Target, a DUF952 domain-containing protein: MRDPTTSTVLYKILTQQEKQDMPATNWAGTTLDDGFIHLSSANQLPDTLERFFSTQSGCGDVLYIYTFKRSSVERQRSTPIKLQFDPAAGTLFGHIYGVSDLMDNGMEKNDEADQHLGFVFAQNIDPEVDFSGPIEVKRSTSTGTFELPPLEH

Starting minibinder: SNLPHKMTKKEVKAQLREFNRQHRSIMRRLRAAKGGAAREAIRQMLQDLQAEVLQFVADVKAQQ

Computed backbone of the complex, before any changes:
Amino acid sequence: MRDPTTSTVLYKILTQQEKQDMPATNWAGTTLDDGFIHLSSANQLPDTLERFFSTQSGCGDVLYIYTFKRSSVERQRSTPIKLQFDPAAGTLFGHIYGVSDLMDNGMEKNDEADQHLGFVFAQNIDPEVDFSGPIEVKRSTSTGTFELPPLEH
Amino acid sequence: SNLPHKMTKKEVKAQLREFNRQHRSIMRRLRAAKGGAAREAIRQMLQDLQAEVLQFVADVKAQQ
């Protein structure tokens, strides 16, 4: 099984409404991202789709998958961001946090109390620049699952 | 700078936590809203908050 931390690209799944709400600049993620932006590796997408984007979720039959290149973390920004792999469900998932340089010791997200400040600093995500896509995926009427094309890792 | 005084680390964190609380509230309203006009009004509130946050960050950096 491929280690998610070796991924060169990571993916963000958006519904139609989330795609419509996503701005060109200063994006803090979806309402489910709650303080940092959640990403999935290519290998993690099928489970993520099955767990959170079932027919019972109300997400509909079309989703939009955006690609985040890991190298985008290093792009010049007014405040930096950090891609961190955090444990969940027996594996590691990629999360985008803001990183503060407001103070000498910073308001980094290493302190548990500061984890929820990521919205403030993740606003330096510019989807038009930092993401590519979307890849449109449709739920199969015969299987009820989303059909994924071959994906970059 | 439009800040009332030189901010400490604790004061900066407290203000950022308050901004985060406001953002979460706006996002909950956006998630619940139906209708293009209502959603656009809420998106404008989010943009206004984001501008306020960016101005606050700039002001704090100018004090340092």

All structures and binding changes described here are computed predictions, not measurements.

## Variant 1

Modeling Asn20→Gln and Leu30→Phe in the binder suggests essentially unchanged binding. On helix 1, Gln20 keeps a hydrogen bond to the backbone of target His116, adds one to Asp34 and touches Phe119, while Phe30 rests against target Asp21. The added contacts bring no clear benefit, so the starting design remains the baseline, on which each variant is built.

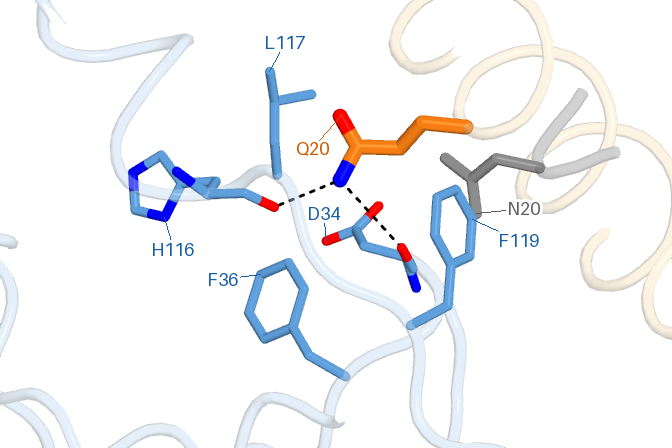
Asn20→Gln near target Asp34, His116 and Phe119, with the old side chain gray, the new one orange and target residues blue. Dashes in these pictures mark polar contacts in a single prediction; the discussion ignores those that don't recur across predictions.

## Variant 2

Here Val12→Leu, Arg39→Pro and Leu54→Ser are modeled, and they appear to impair binding. The binder cannot be placed reliably. Proline removes Arg39's salt bridge to target Asp21 and may distort helix 2, though its effect is not isolated.

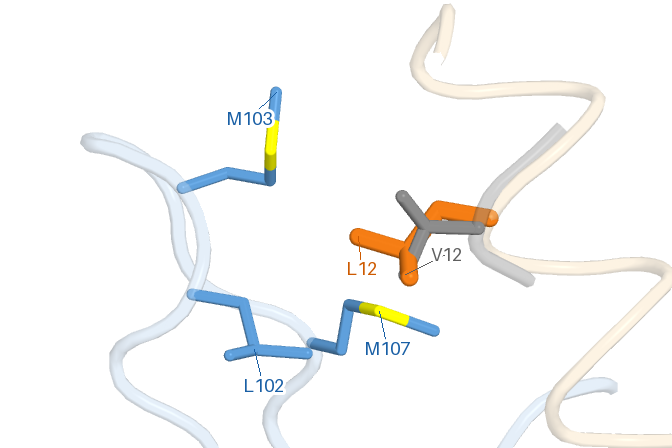
Val12→Leu, overlaid on the baseline pose, beside target Leu102, Met103 and Met107.

## Variant 3

Arg39→Tyr, Arg43→Thr and Leu54→Gln give a predicted regression from the baseline. Both helix 2 arginines pair with target Asp21, and neutral replacements cannot offset its charge. That is a plausible cause, but there is no dependable pose to check it against.

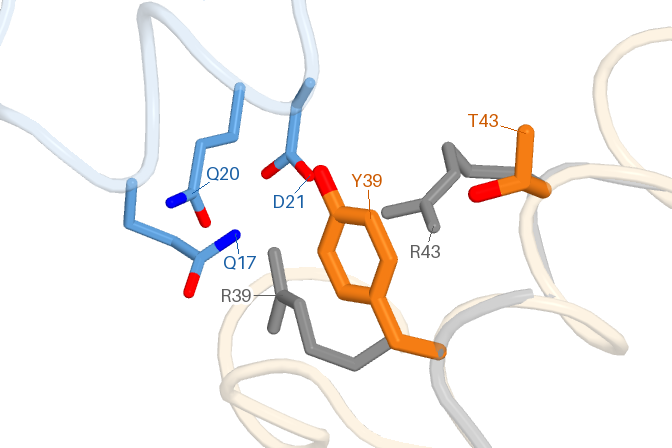
Arg39→Tyr and Arg43→Thr, overlaid on the baseline pose, near target Gln17 and Asp21.

## Variant 4

Introduced into the binder, Arg17→Trp and Arg24→Asn roughly conserve predicted affinity. Trp17 trades a salt bridge with target Asp114 for a hydrogen bond and lies against Ala113, His116 and Leu117. Asn24 gives up the salt bridge to target Asp34. Broader packing may compensate for the lost charges; neither change is kept.

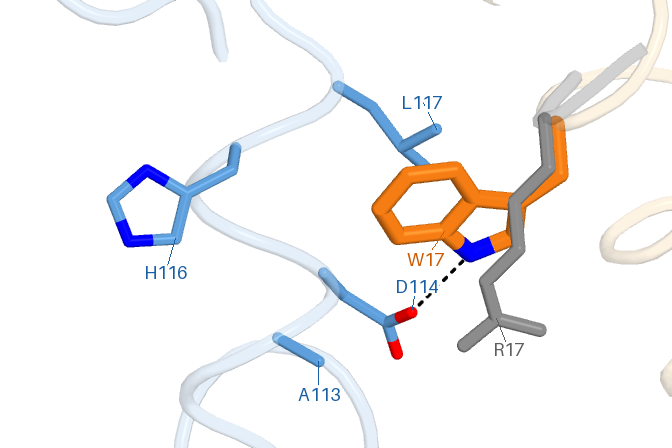
Arg17→Trp among target Ala113, Asp114, His116 and Leu117.

## Variant 5

The prediction for Arg39→Glu with Gln64→Arg suggests poorer binding. The pose is uncertain, but glutamate would put a negative charge where Arg39 pairs with target Asp21, making repulsion a likely factor. The binder's terminal Gln64 only grazes target Leu102 in the baseline.

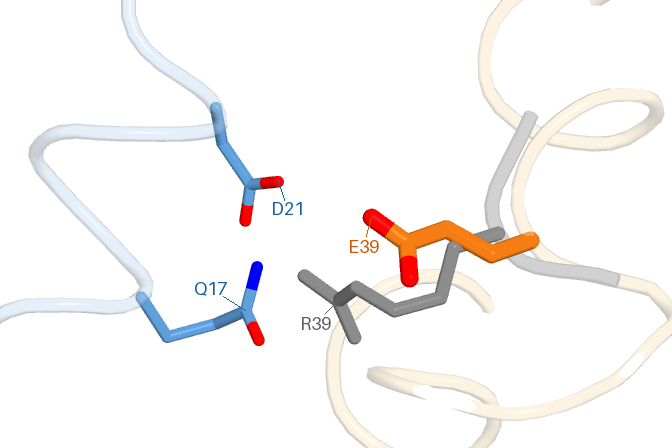
Arg39→Glu, overlaid on the baseline pose, near target Gln17 and Asp21.

## Variant 6

Modeled together, Arg24→Lys, Gln50→Glu and Lys61→Val appear to weaken binding. No reliable complex emerges. Valine cannot keep Lys61's salt bridge to target Asp101, and glutamate, lacking an amide donor, may lose Gln50's hydrogen bond to the backbone of target Asn26.

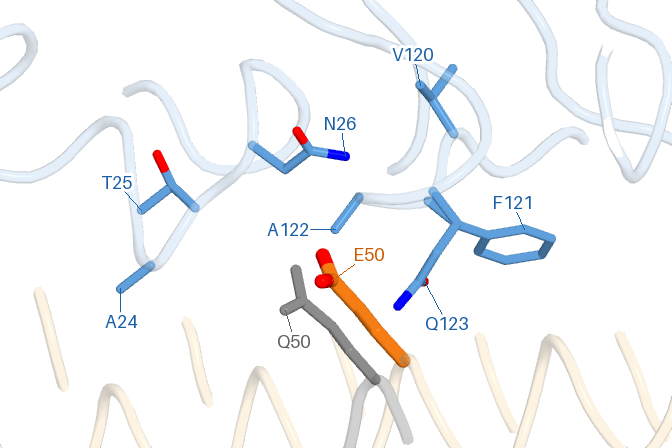
Gln50→Glu with target Ala24, Asn26 and Gln123.

## Variant 7

For Thr8→Ser, Ala38→Gly and Ala51→Glu, the computed result is about level with the baseline. None of these positions contacts the target consistently before or after, which fits the outcome. The changes are not carried forward.

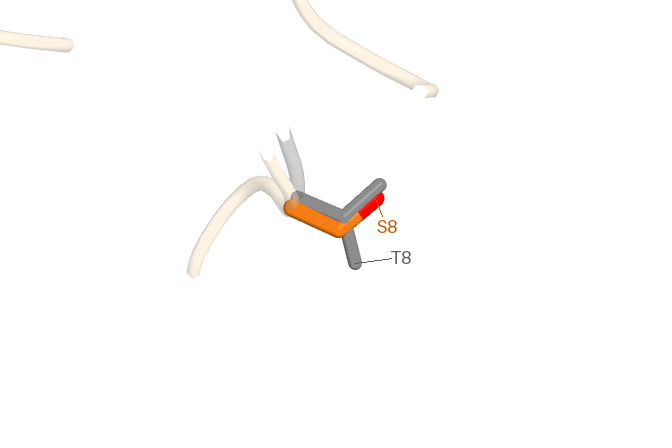
Thr8→Ser, with no target residue close enough to draw.

## Variant 8

With Leu16→Trp, Arg24→Tyr and Val53→Asn, expected affinity falls. Leu16 and Val53 lightly touch the target's hydrophobic Leu102, Leu117 and Phe119, where a bulky ring or polar amide may fit badly. Tyr24 also forfeits the salt bridge to target Asp34. The new pose is too uncertain to separate these explanations.

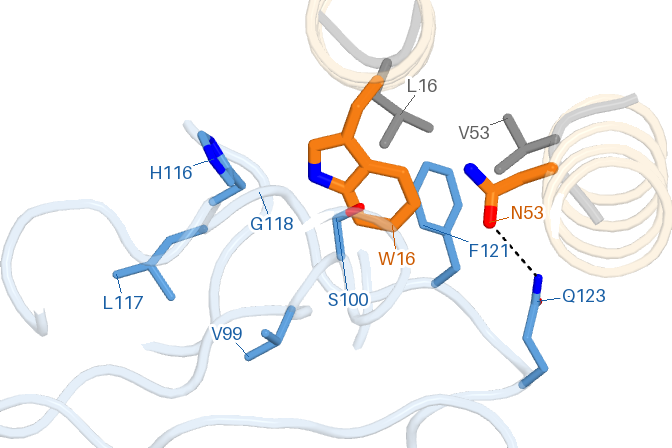
Leu16→Trp and Val53→Asn with target Ser100, Leu117 and Phe121.

## Variant 9

Modeling Leu16→Arg and Leu30→Gly points to poorer binding. Arginine brings a charge near target Leu102 and Leu117, and glycine may loosen helix 1. Without a trustworthy pose, both remain inferences.

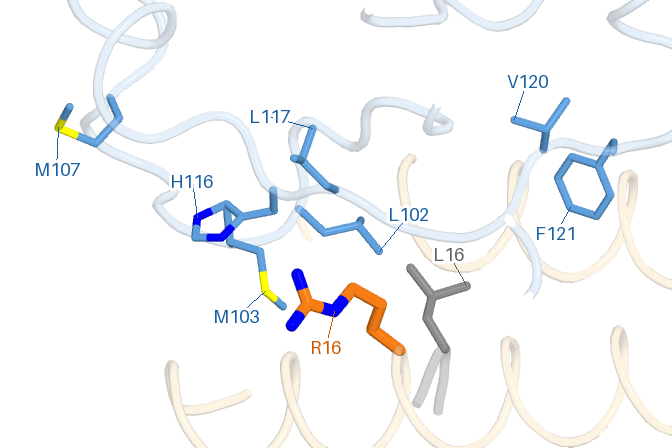
Leu16→Arg with target Leu102, Leu117 and Val120.

## Variant 10

This variant models Val12→Leu, Asn20→Asp and His23→Gly, which appear to enhance binding. Leu12 reaches target Met103 as well as Leu102. Where Asn20 bonds to the backbone of target His116, Asp20 bonds to that of Gly118, Phe119 and Val120 and sits against Leu117. A carboxylate suits such a run of backbone NH groups.

Gly23 largely gives up histidine's contact with target Phe119, perhaps making room for this segment. No single change can be credited, and all three enter the baseline.

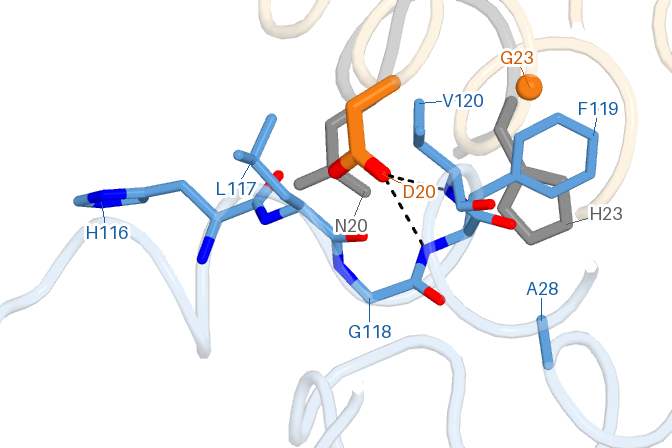
Asn20→Asp and His23→Gly beside target Gly118, Phe119 and Val120.

## Variant 11

Lys13→Val with Met27→Tyr shows little predicted difference from the new baseline. Val13 still touches target Met103, and Tyr27 retains target Gly29 and Leu32 while losing Thr25. Largely preserved packing may explain the tolerance. Neither change is kept.

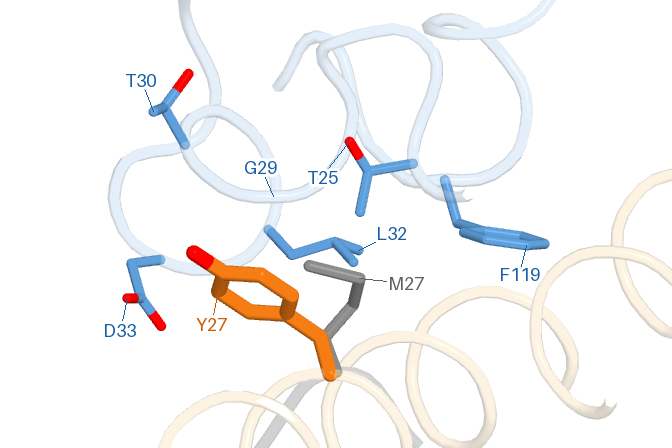
Met27→Tyr near target Thr25, Gly29 and Leu32.

## Variant 12

Introducing Leu16→Met, Asp20→His and Arg24→Met compromises predicted affinity. The binder has no well-defined placement. Histidine probably cannot reproduce Asp20's backbone bonds, and methionine's side chain cannot replace Arg24's hydrogen bond to the backbone of target Leu32.

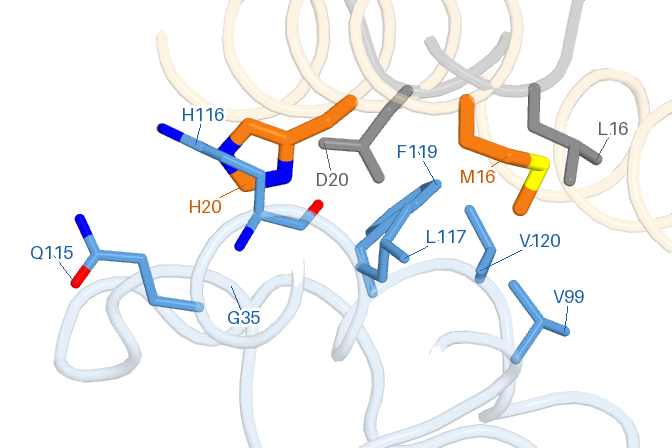
Asp20→His and Leu16→Met with target His116, Leu117 and Phe119.

## Variant 13

The calculation for Asp20→Ala and Gln50→Ser suggests much poorer binding. Alanine removes the carboxylate that holds target Gly118 through Val120. Serine is probably too short to match Gln50, which bonds to the backbone of target Ala24 and touches Phe119 and Gln123. Either loss could explain why no reliable pose is found.

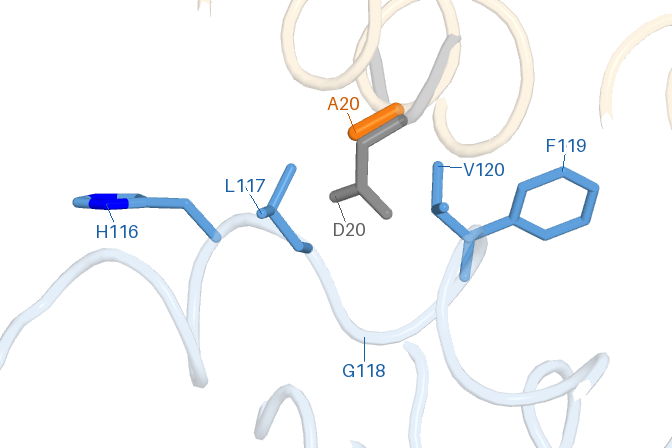
Asp20→Ala, overlaid on the baseline pose, beside target Gly118, Phe119 and Val120.

## Variant 14

Lys9→Arg and Leu12→Phe, modeled as a pair, appear to strengthen binding greatly. Lys9 only brushes target Asp104, whereas Arg9 hydrogen-bonds to the backbone of Glu108. Phe12 lies against target Ser100 and Leu102 instead of Leu102 and Met103.

Binder Lys13 and Leu16 also meet Ser100, and Arg17 reaches target His116, although Arg43 loses its salt bridge to target Asp21. The ring and the guanidinium group together may seat helix 1 better against the target's loops. Both join the baseline.

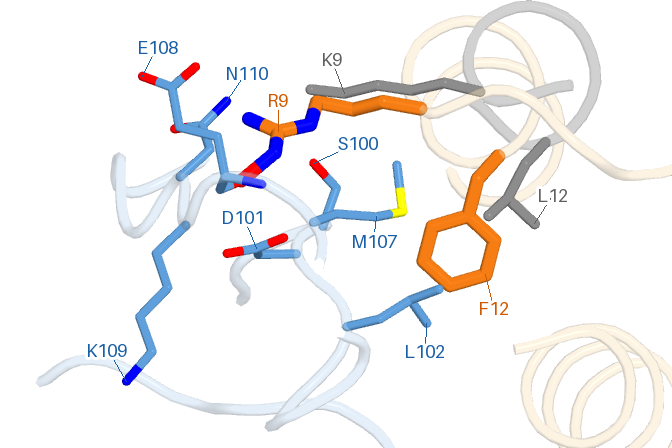
Lys9→Arg and Leu12→Phe with target Ser100, Leu102 and Glu108.

## Variant 15

Asp20→Pro, Leu49→Met and Leu54→Tyr produce a large predicted regression. Proline lacks the carboxylate that bonds to target Gly118 and Phe119 and may kink helix 1. The pose is unresolved, and disturbing Leu49's contact with Phe119 could also contribute.

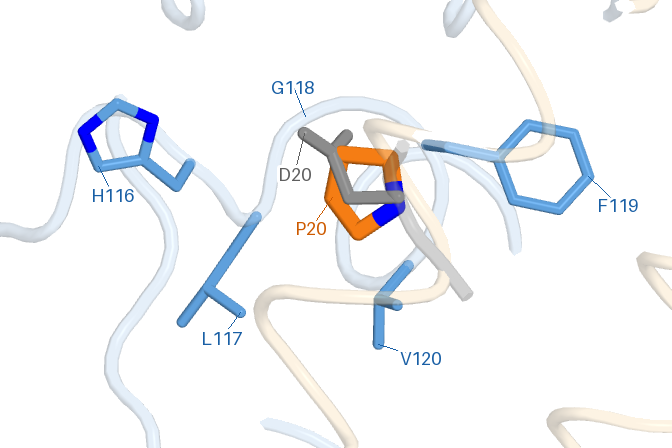
Asp20→Pro, overlaid on the baseline pose, beside target Leu117, Gly118 and Phe119.

## Variant 16

Placed in the binder, Arg28→Lys and Arg43→Lys sharply reduce computed affinity. Lys28 loses arginine's contact with target Leu32, while Lys43 keeps target Ala24 and gains a salt bridge to Asp21. Farther away, binder Phe12 and Lys13 leave target Ser100, and Arg17 leaves target His116. Preserving charge thus seems insufficient to preserve the fit.

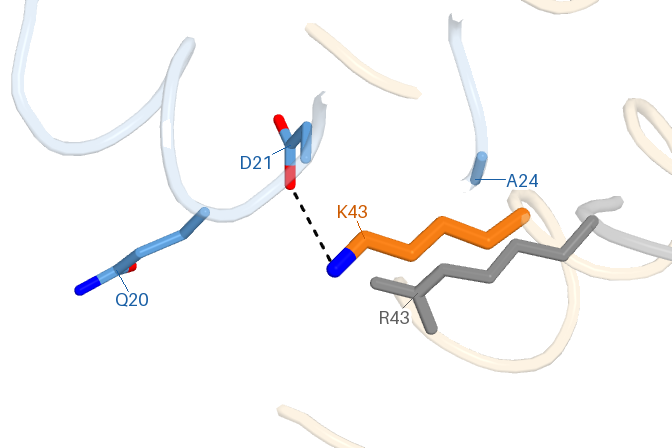
Arg43→Lys near target Gln20, Asp21 and Ala24.

## Variant 17

Modeling Leu54→Asn and Val57→Ile indicates far weaker binding. Asn54 turns a glancing contact with target Gln123 into a hydrogen bond, but Ile57 loses valine's packing against target Ser78 and Thr79. Binder Phe12, Lys13 and Leu16 all lose target Ser100, suggesting a shift that outweighs the new bond.

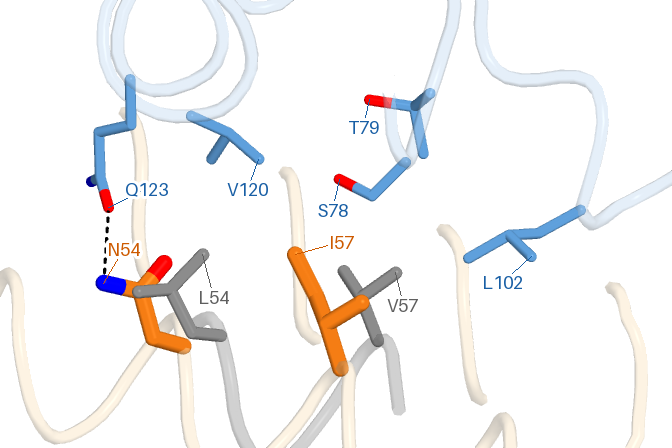
Val57→Ile and Leu54→Asn with target Ser78, Thr79 and Gln123.

## Variant 18

Here Phe12→Val and Arg43→Lys are modeled, and they appear to impair binding severely. Val12 keeps target Leu102 but not Ser100, which binder Lys13 and Leu16 also lose. Lys43 again pairs with target Asp21. The smaller side chain at 12 may matter, but variant 16 shares Lys43 and also loses Ser100 contacts, so the cause is unsettled.

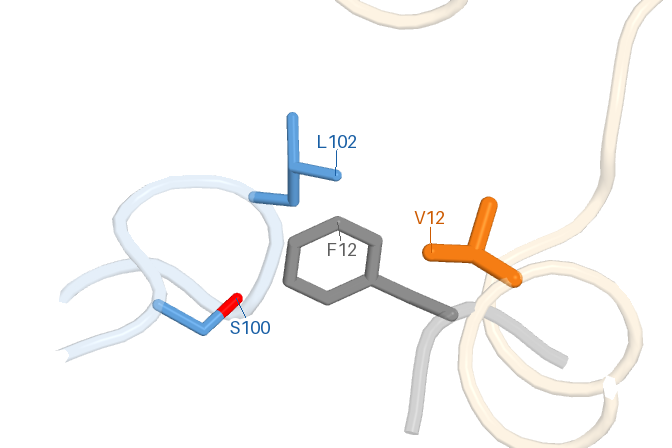
Phe12→Val beside target Ser100 and Leu102.

## What the predictions favor

The best design is variant 14, predicted to bind far better than the start. It carries Lys9→Arg, Val12→Phe, Asn20→Asp and His23→Gly.

Final sequence: SNLPHKMTRKEFKAQLREFDRQGRSIMRRLRAAKGGAAREAIRQMLQDLQAEVLQFVADVKAQQ

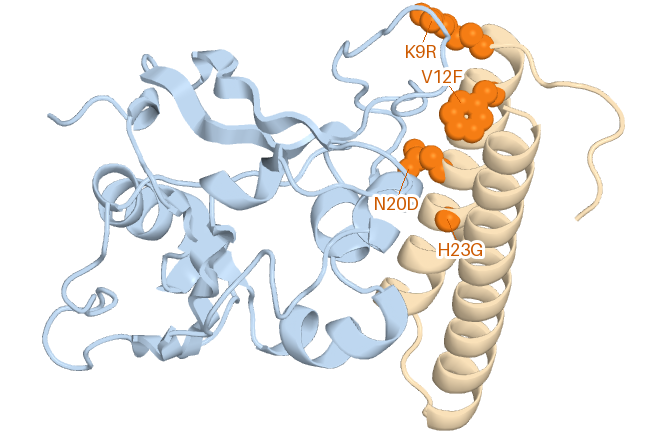
The final complex, with the target pale blue, the binder pale orange and side chains that differ from the start as orange spheres.

On helix 1, the predictions favor aspartate at 20, accepting backbone hydrogen bonds from target Gly118 and Phe119, with glycine nearby at 23. They also favor an aromatic ring at 12 against target Ser100 and Leu102, with arginine at 9 reaching target Glu108. These residues arrive in groups, so their individual contributions are inferred.

Around them, the modeled interface uses hydrophobic Leu16, Met27, Leu46, Leu49 and Val53 to cover target Leu117, Phe119 and Val120. Binder Arg28 rests on target Leu32, Arg39 pairs with target Asp21, Gln50 bonds to target Ala24, and Val57 fits against target Ser78 and Thr79.

The predictions disfavor combinations that replace Asp20 or Arg39, put proline in a helix, or add bulk or charge at 16. Even conservative changes fare badly when the contacts with target Ser100 are lost, and an extra salt bridge or hydrogen bond elsewhere does not rescue them.